Biochemist: The target is the ferrous iron transporter FeoA-like domain-containing protein from Desulfovibrionaceae: MKKTLNTILAGANACVVTIDAGRCATTRLESLGVYPGTKLAVVVNAGRGPMIISIGDGRLILERGIAIKVIVH

The starting antibody Fv is: VH: EVQLVQSGAEVKKPGSSVKVSCKASGYTFTFYAMHWVRQAPGQGLEWIGEIIPQIDLTKYNQKFKDRATLTVDKSTSTAYMELSSLRSEDTAVYYCARRVEGEPDTFFAVWGQGTLVTVSS VL: DIQMTQSPSSVSASVGDRVTITCKASQSISDWRAWYQQKPGKSPKLLIYKGSNLASGVPSRFSDSGSGTDFTLTISSLQPEDFATYFCQQVRNSPLTFGGGTKVEIK

A model of the two together, with the target as the first chain:
């Protein structure tokens, strides 16, 4: 079942399917480690404000409006 | 209030370099790439490049790749654009700009006031 | 690079006129496009982004219509504050590119 990243609760994992953005913005997100096939964990999701996700050993602060564009399963 | 405040106008000789600053306030500096755009007198807008402050990653318009250097100072929330080997055709207003909130694509909602760089021949 | 061809380069109009400005992209950009307004001595101001989204504070007389390659900014009833230069932009691909501009002048 495909969802948007902003709906994934803290403590849960997700895998990126695609990014609903232009190529320029998609490439920028890929440079931050967010690309199709990326396995990530949601560290902080308070339902508003930025999310904190973990990818491997790194953490990324992600604006919620961006997380809505990240399609996951 | 989100603001981008740029350094003042500069007059430069051909062959020299210029470094323009852009101080950001009213938002979390590391959440947004900073972009630089210039406008020659009576002409359109030209994208120079962007920097992702979180990871210090730059991307340049190929036209400027050899001469432009984008940097940030995260401790002061300030972005810098340096352009070297200046020519008279580099005379332009240089803007820093940031994307609209809530969209990953680069729709420029916030602009600095612009910095006029004049390169006298 | 995606080329943005904007027309006309200038238009003379009166308050109350309907003004249309056209932009053509060299390849499809879908709705990854924007329009900006710029007054002399000022920074550009975002008007419309991603096709139909009006930027904050932009009046509804401004609209975008068209396809992924040919699209139009319309000012339905020109107001005194609308005399400015207008630019289209594509944000699909790097480098980001702008149209050459359209100056809207008092007739």

Every structure and outcome here is computed rather than measured.

Numbering each chain sequentially, with H: for heavy, L: for light and no prefix for the target, what does H:R99Y in CDR-H3 do?

Structural biologist: It is predicted to be harmful. H:R99 forms a salt bridge with E63 and rests against I66, whereas the tyrosine candidate has no reliable placement. Losing the positive charge opposite E63 is a likely cause.

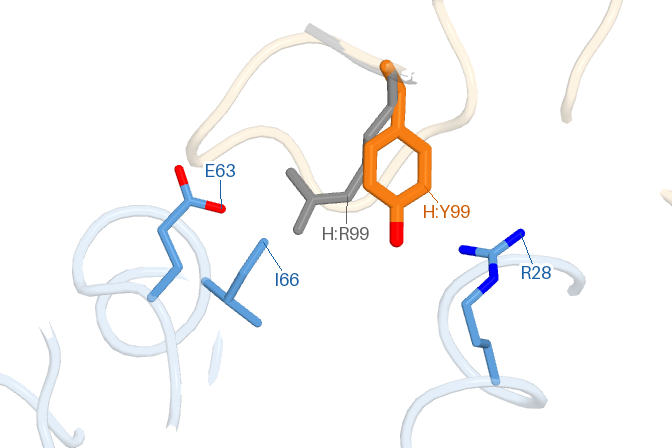
H:R99Y overlaid on the earlier pose near R28, E63 and I66, with the old side chain gray, the new one orange and target residues blue. The close-ups each come from a single predicted structure, whose polar contacts are dashed; the text goes by what most predictions agree on, which may be fewer bonds.

Biochemist: What about L:R92Y in CDR-L3?

Structural biologist: The modelled interaction gets stronger, making this the current lead. Both residues hydrogen-bond through their backbone to the backbone of R23 and C24, but tyrosine also lies against G22 and R23. Its ring probably adds useful contact surface.

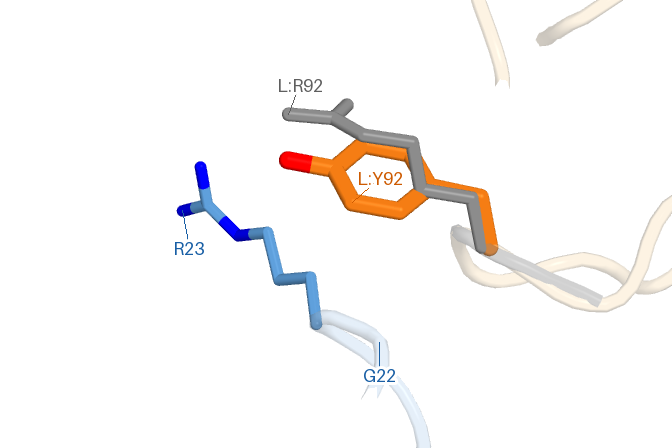
L:R92Y beside target G22 and R23.

Biochemist: And H:F31I in CDR-H1 together with H:P104Q in CDR-H3?

Structural biologist: The predicted effect is strongly negative. In the current lead, H:F31 touches P50 and I61, while H:P104 nestles against A21, I66 and K69, its backbone hydrogen-bonding to R28. The candidate's pose is uncertain. Losing proline's rigidity could unsettle the loop, but the pair doesn't separate the two changes.

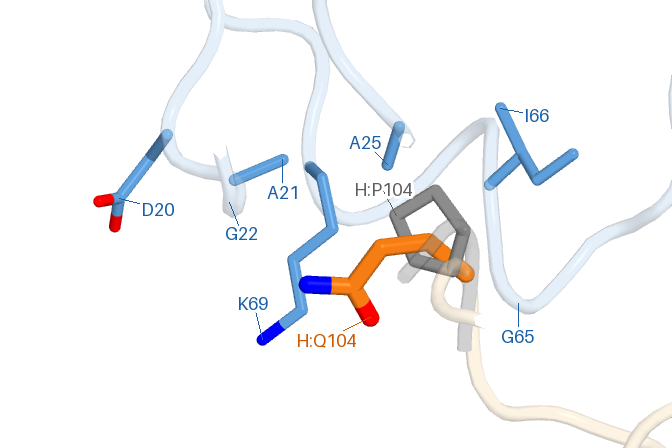
H:P104Q among target residues including A21, I66 and K69.

Biochemist: How does L:Y92V fare?

Structural biologist: The modelled interaction gets much weaker, and no dependable pose emerges. Valine probably cannot cover G22 and R23 as tyrosine does. Unlike tyrosine and arginine, it also branches right beside the backbone, which might disturb the hydrogen bonds there.

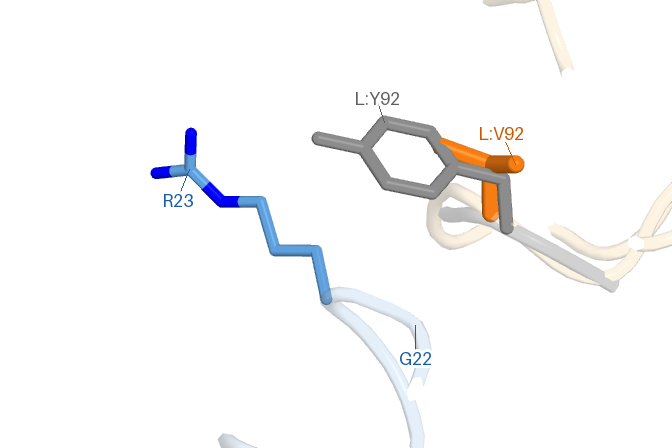
L:Y92V overlaid on the earlier pose near target G22 and R23.

Biochemist: What happens next door, with L:V91W?

Structural biologist: That is predicted to be very harmful. L:V91 only grazes C24, and the tryptophan candidate cannot be placed with confidence. There may be too little room for so large a ring.

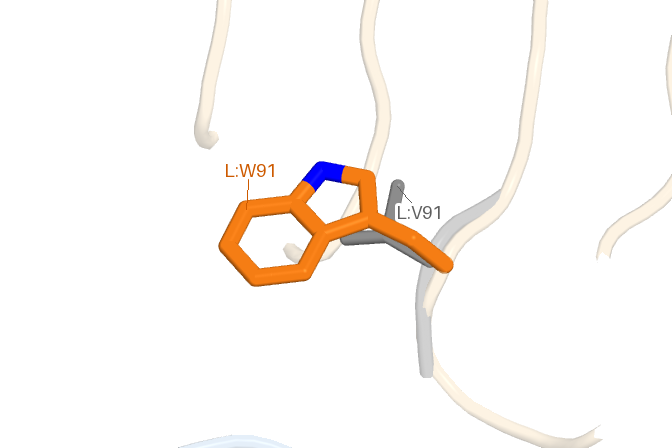
L:V91W overlaid on the earlier pose, with no target residue close enough to draw.

Biochemist: Suppose H:Y32S in CDR-H1 is combined with H:I52D in CDR-H2?

Structural biologist: The predicted effect is negative. H:Y32 leans on E63, but serine makes no consistent contact. H:I52 lies against R28, while aspartate only brushes R28 and L32. Elsewhere, H:Q54 and H:G102 gain hydrogen bonds to the backbones of I61 and I66, respectively. However, H:T106 loses its bond to R28, and H:R99 leaves I66 and sits near the similarly charged R28. Poorer packing may be responsible, though neither change is isolated.

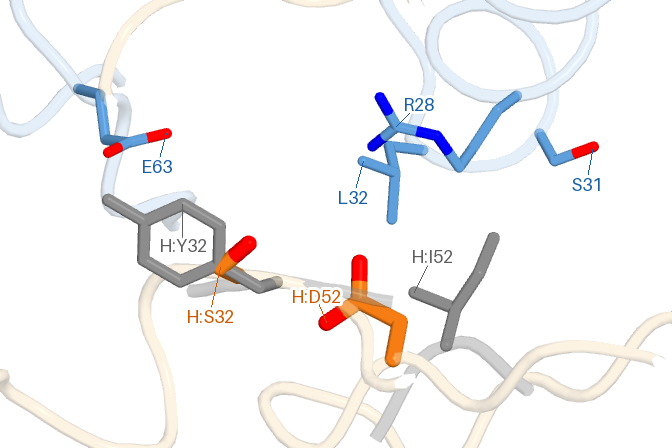
H:I52D and H:Y32S with target R28, S31, L32 and E63.

Biochemist: What does H:T106W do in CDR-H3?

Structural biologist: It makes the modelled interaction far weaker. Threonine hydrogen-bonds to R28 on a target helix, and with tryptophan the complex has no trustworthy arrangement. The ring plausibly removes that bond and crowds the site.

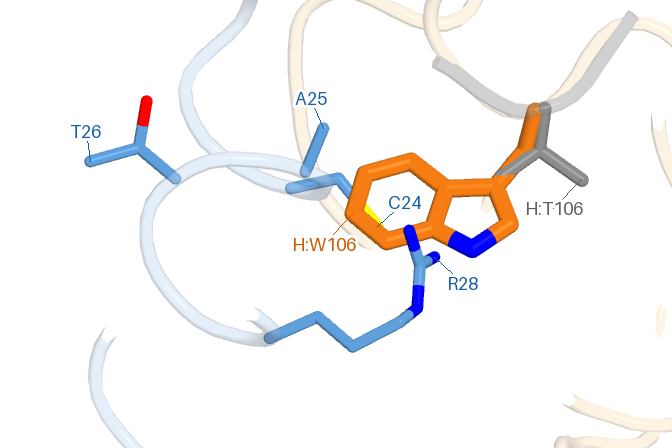
H:T106W overlaid on the earlier pose near target C24, A25 and R28.

Biochemist: And L:N93D in CDR-L3?

Structural biologist: This change is predicted to be helpful and joins L:R92Y in the current lead. Aspartate keeps asparagine's contact with R23 and adds a salt bridge to it. Their shapes are nearly identical, so charge is the likely benefit.

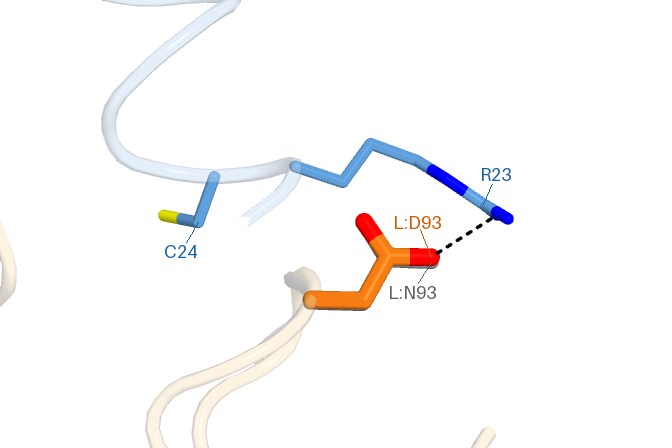
L:N93D beside target R23 and C24.

Biochemist: Back in CDR-H3, how does H:G102L compare?

Structural biologist: Its predicted effect is strongly negative. The glycine backbone hydrogen-bonds to E63. Leucine loses that bond and only skims E63, G65 and K69, while H:D105 loses contact with A25. The loop may need glycine's flexibility or small size here.

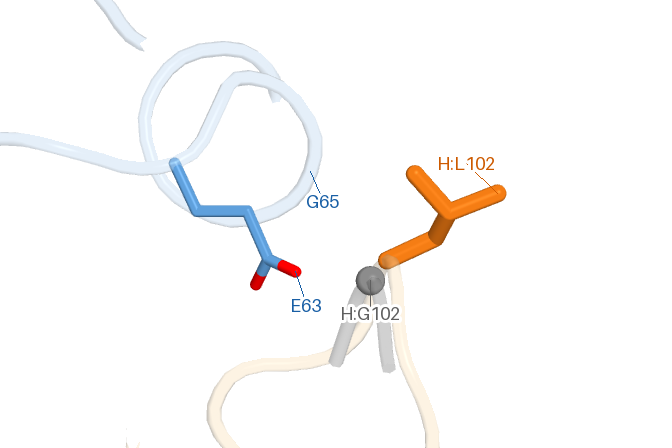
H:G102L near target E63 and G65.

Biochemist: What about L:L96F in CDR-L3?

Structural biologist: The modelled interaction becomes much weaker. Leucine makes only glancing contact with C24, and the candidate's placement is uncertain. That contact doesn't explain so large a loss.

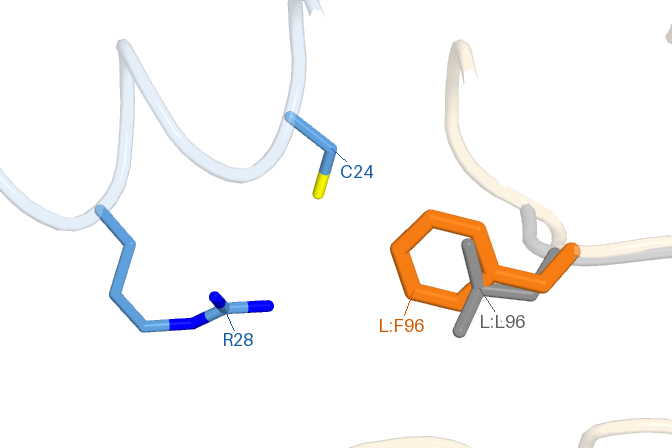
L:L96F near target C24 and R28.

Biochemist: And H:I55Y in CDR-H2?

Structural biologist: It is predicted to be very harmful. Isoleucine sits against the helical residues S31 and L32. Tyrosine keeps L32 but trades S31 for L60 on a strand. H:R99 also loses its contact with I66, although H:E101 no longer lies near the like charge of E63. The larger ring may shift the fit against the helix.

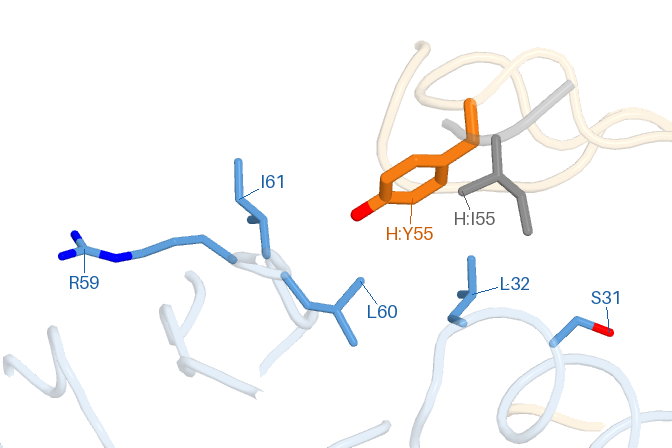
H:I55Y among target residues including S31, L32 and L60.

Biochemist: What comes of pairing H:P104I with L:D93N?

Structural biologist: Together they have a large negative predicted effect, with no reliable pose. The changes remove both the proline that fits against A21, I66 and K69 and the charge that pairs with R23. Undoing L:N93D probably costs something, but the proline's share is unknown.

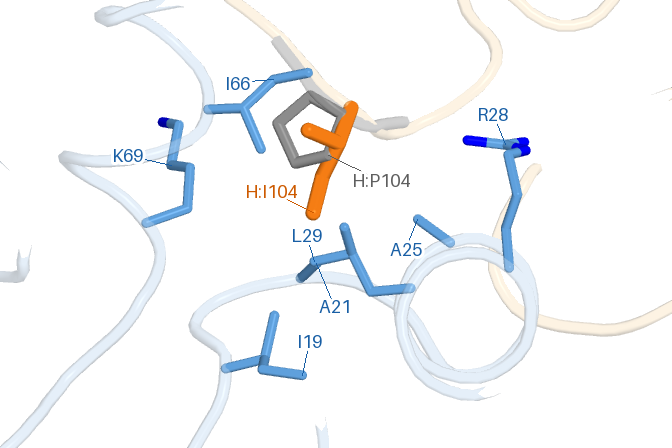
H:P104I among target residues including A21, R28, I66 and K69.

Biochemist: How does L:V91W behave now that L:D93 is present?

Structural biologist: Again the modelled interaction gets far weaker. Valine's faint contact with C24 gives way to an uncertain pose, so the nearby salt bridge apparently cannot make up for the added bulk.

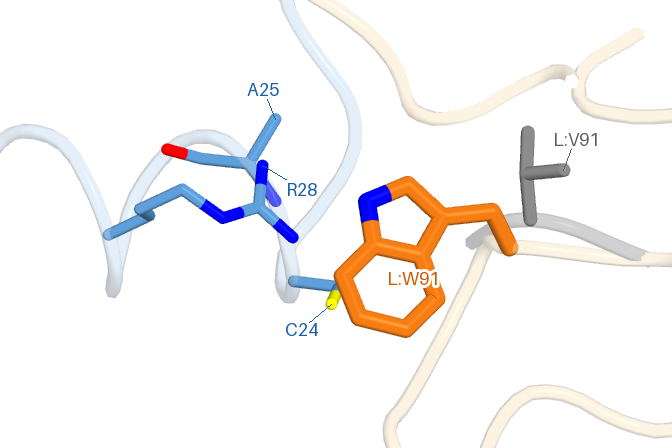
L:V91W overlaid on the earlier pose near target C24, A25 and R28.

Biochemist: What about H:F31I with H:T106D?

Structural biologist: The predicted effect is positive, and both changes enter the current lead. H:D106 forms a salt bridge with R28 where threonine made a hydrogen bond. H:I31 keeps contact with I61 and, in this model, touches E63 instead of P50. H:Q54 also settles against I61, while H:D105 loses A25. The salt bridge is a plausible contributor, but neither change is tested alone. Since H:F31I is tolerated here, H:P104Q becomes the likelier culprit in the earlier pair.

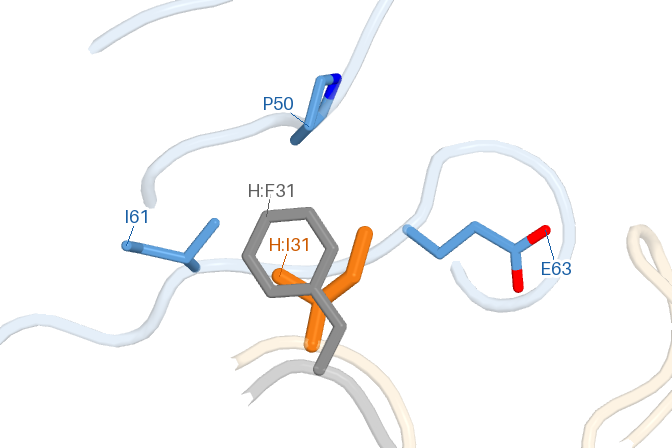
H:F31I beside target P50, I61 and E63.

Biochemist: How does L:W32Y in CDR-L1 fare?

Structural biologist: It is predicted to be helpful and is carried into the current lead. Both rings lie against A21 and G22 in a target loop, so the contacts don't reveal why tyrosine does better.

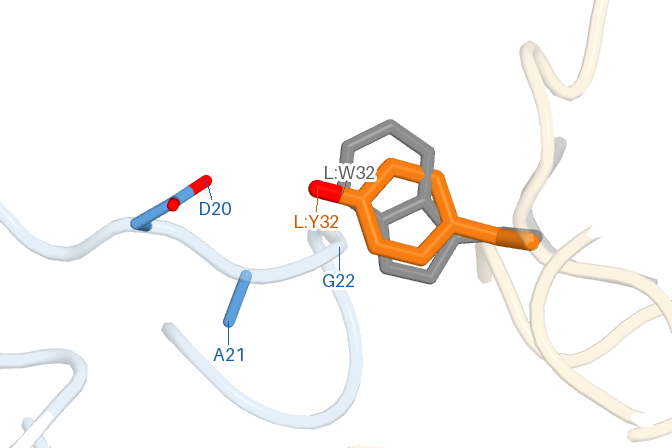
L:W32Y beside target D20, A21 and G22.

Biochemist: And H:T28E in CDR-H1?

Structural biologist: That is predicted to be harmless but brings no clear gain, so the current lead keeps threonine. Neither side chain contacts the target consistently, which may explain why the charge matters little.

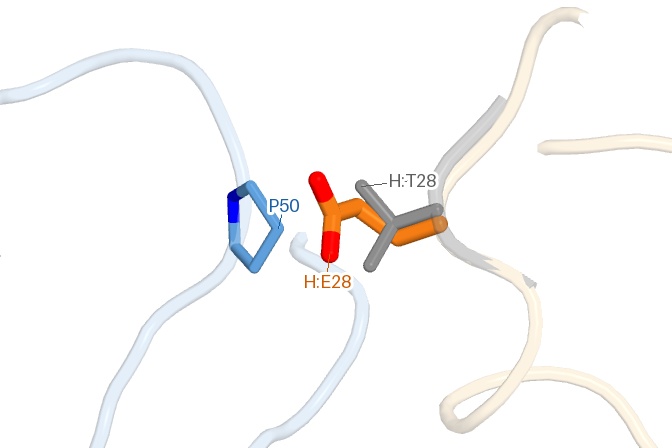
H:T28E with target P50.

Biochemist: Which candidate ranks best overall?

Structural biologist: The one carrying H:F31I, H:T106D, L:W32Y, L:R92Y and L:N93D. Its interface is confidently predicted, and its modelled interaction is far stronger than the starting design's. Its sequence is: VH: EVQLVQSGAEVKKPGSSVKVSCKASGYTFTIYAMHWVRQAPGQGLEWIGEIIPQIDLTKYNQKFKDRATLTVDKSTSTAYMELSSLRSEDTAVYYCARRVEGEPDDFFAVWGQGTLVTVSS VL: DIQMTQSPSSVSASVGDRVTITCKASQSISDYRAWYQQKPGKSPKLLIYKGSNLASGVPSRFSDSGSGTDFTLTISSLQPEDFATYFCQQVYDSPLTFGGGTKVEIK

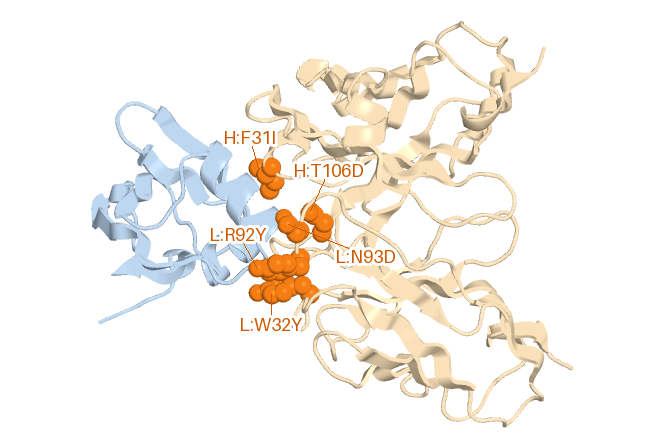
The whole final complex, with the target pale blue, the binder pale orange and side chains that differ from the start as orange spheres.

Biochemist: So what does this target want from a binder?

Structural biologist: The predictions favor complementary charges: acidic H:E50 and H:D106 at R28, L:D93 at R23 and H:E103 at K69, with basic H:R99 at E63. They favor tyrosines at L:32 and L:92 along the stretch from A21 to R23. Compact hydrophobic residues supply further contact, with H:I52 and H:I55 against R28 and L32, and H:I31 against I61. In CDR-H3, they support keeping H:G102 and probably H:P104, although the evidence for that proline, H:I31, H:I52 and H:D106 comes from paired changes.

They disfavor losing the charge at H:99, putting valine at L:92, or placing bulky aromatics at H:55, H:106, L:91 and L:96. Even where a side chain hardly reaches the target, there may be no room for a larger one.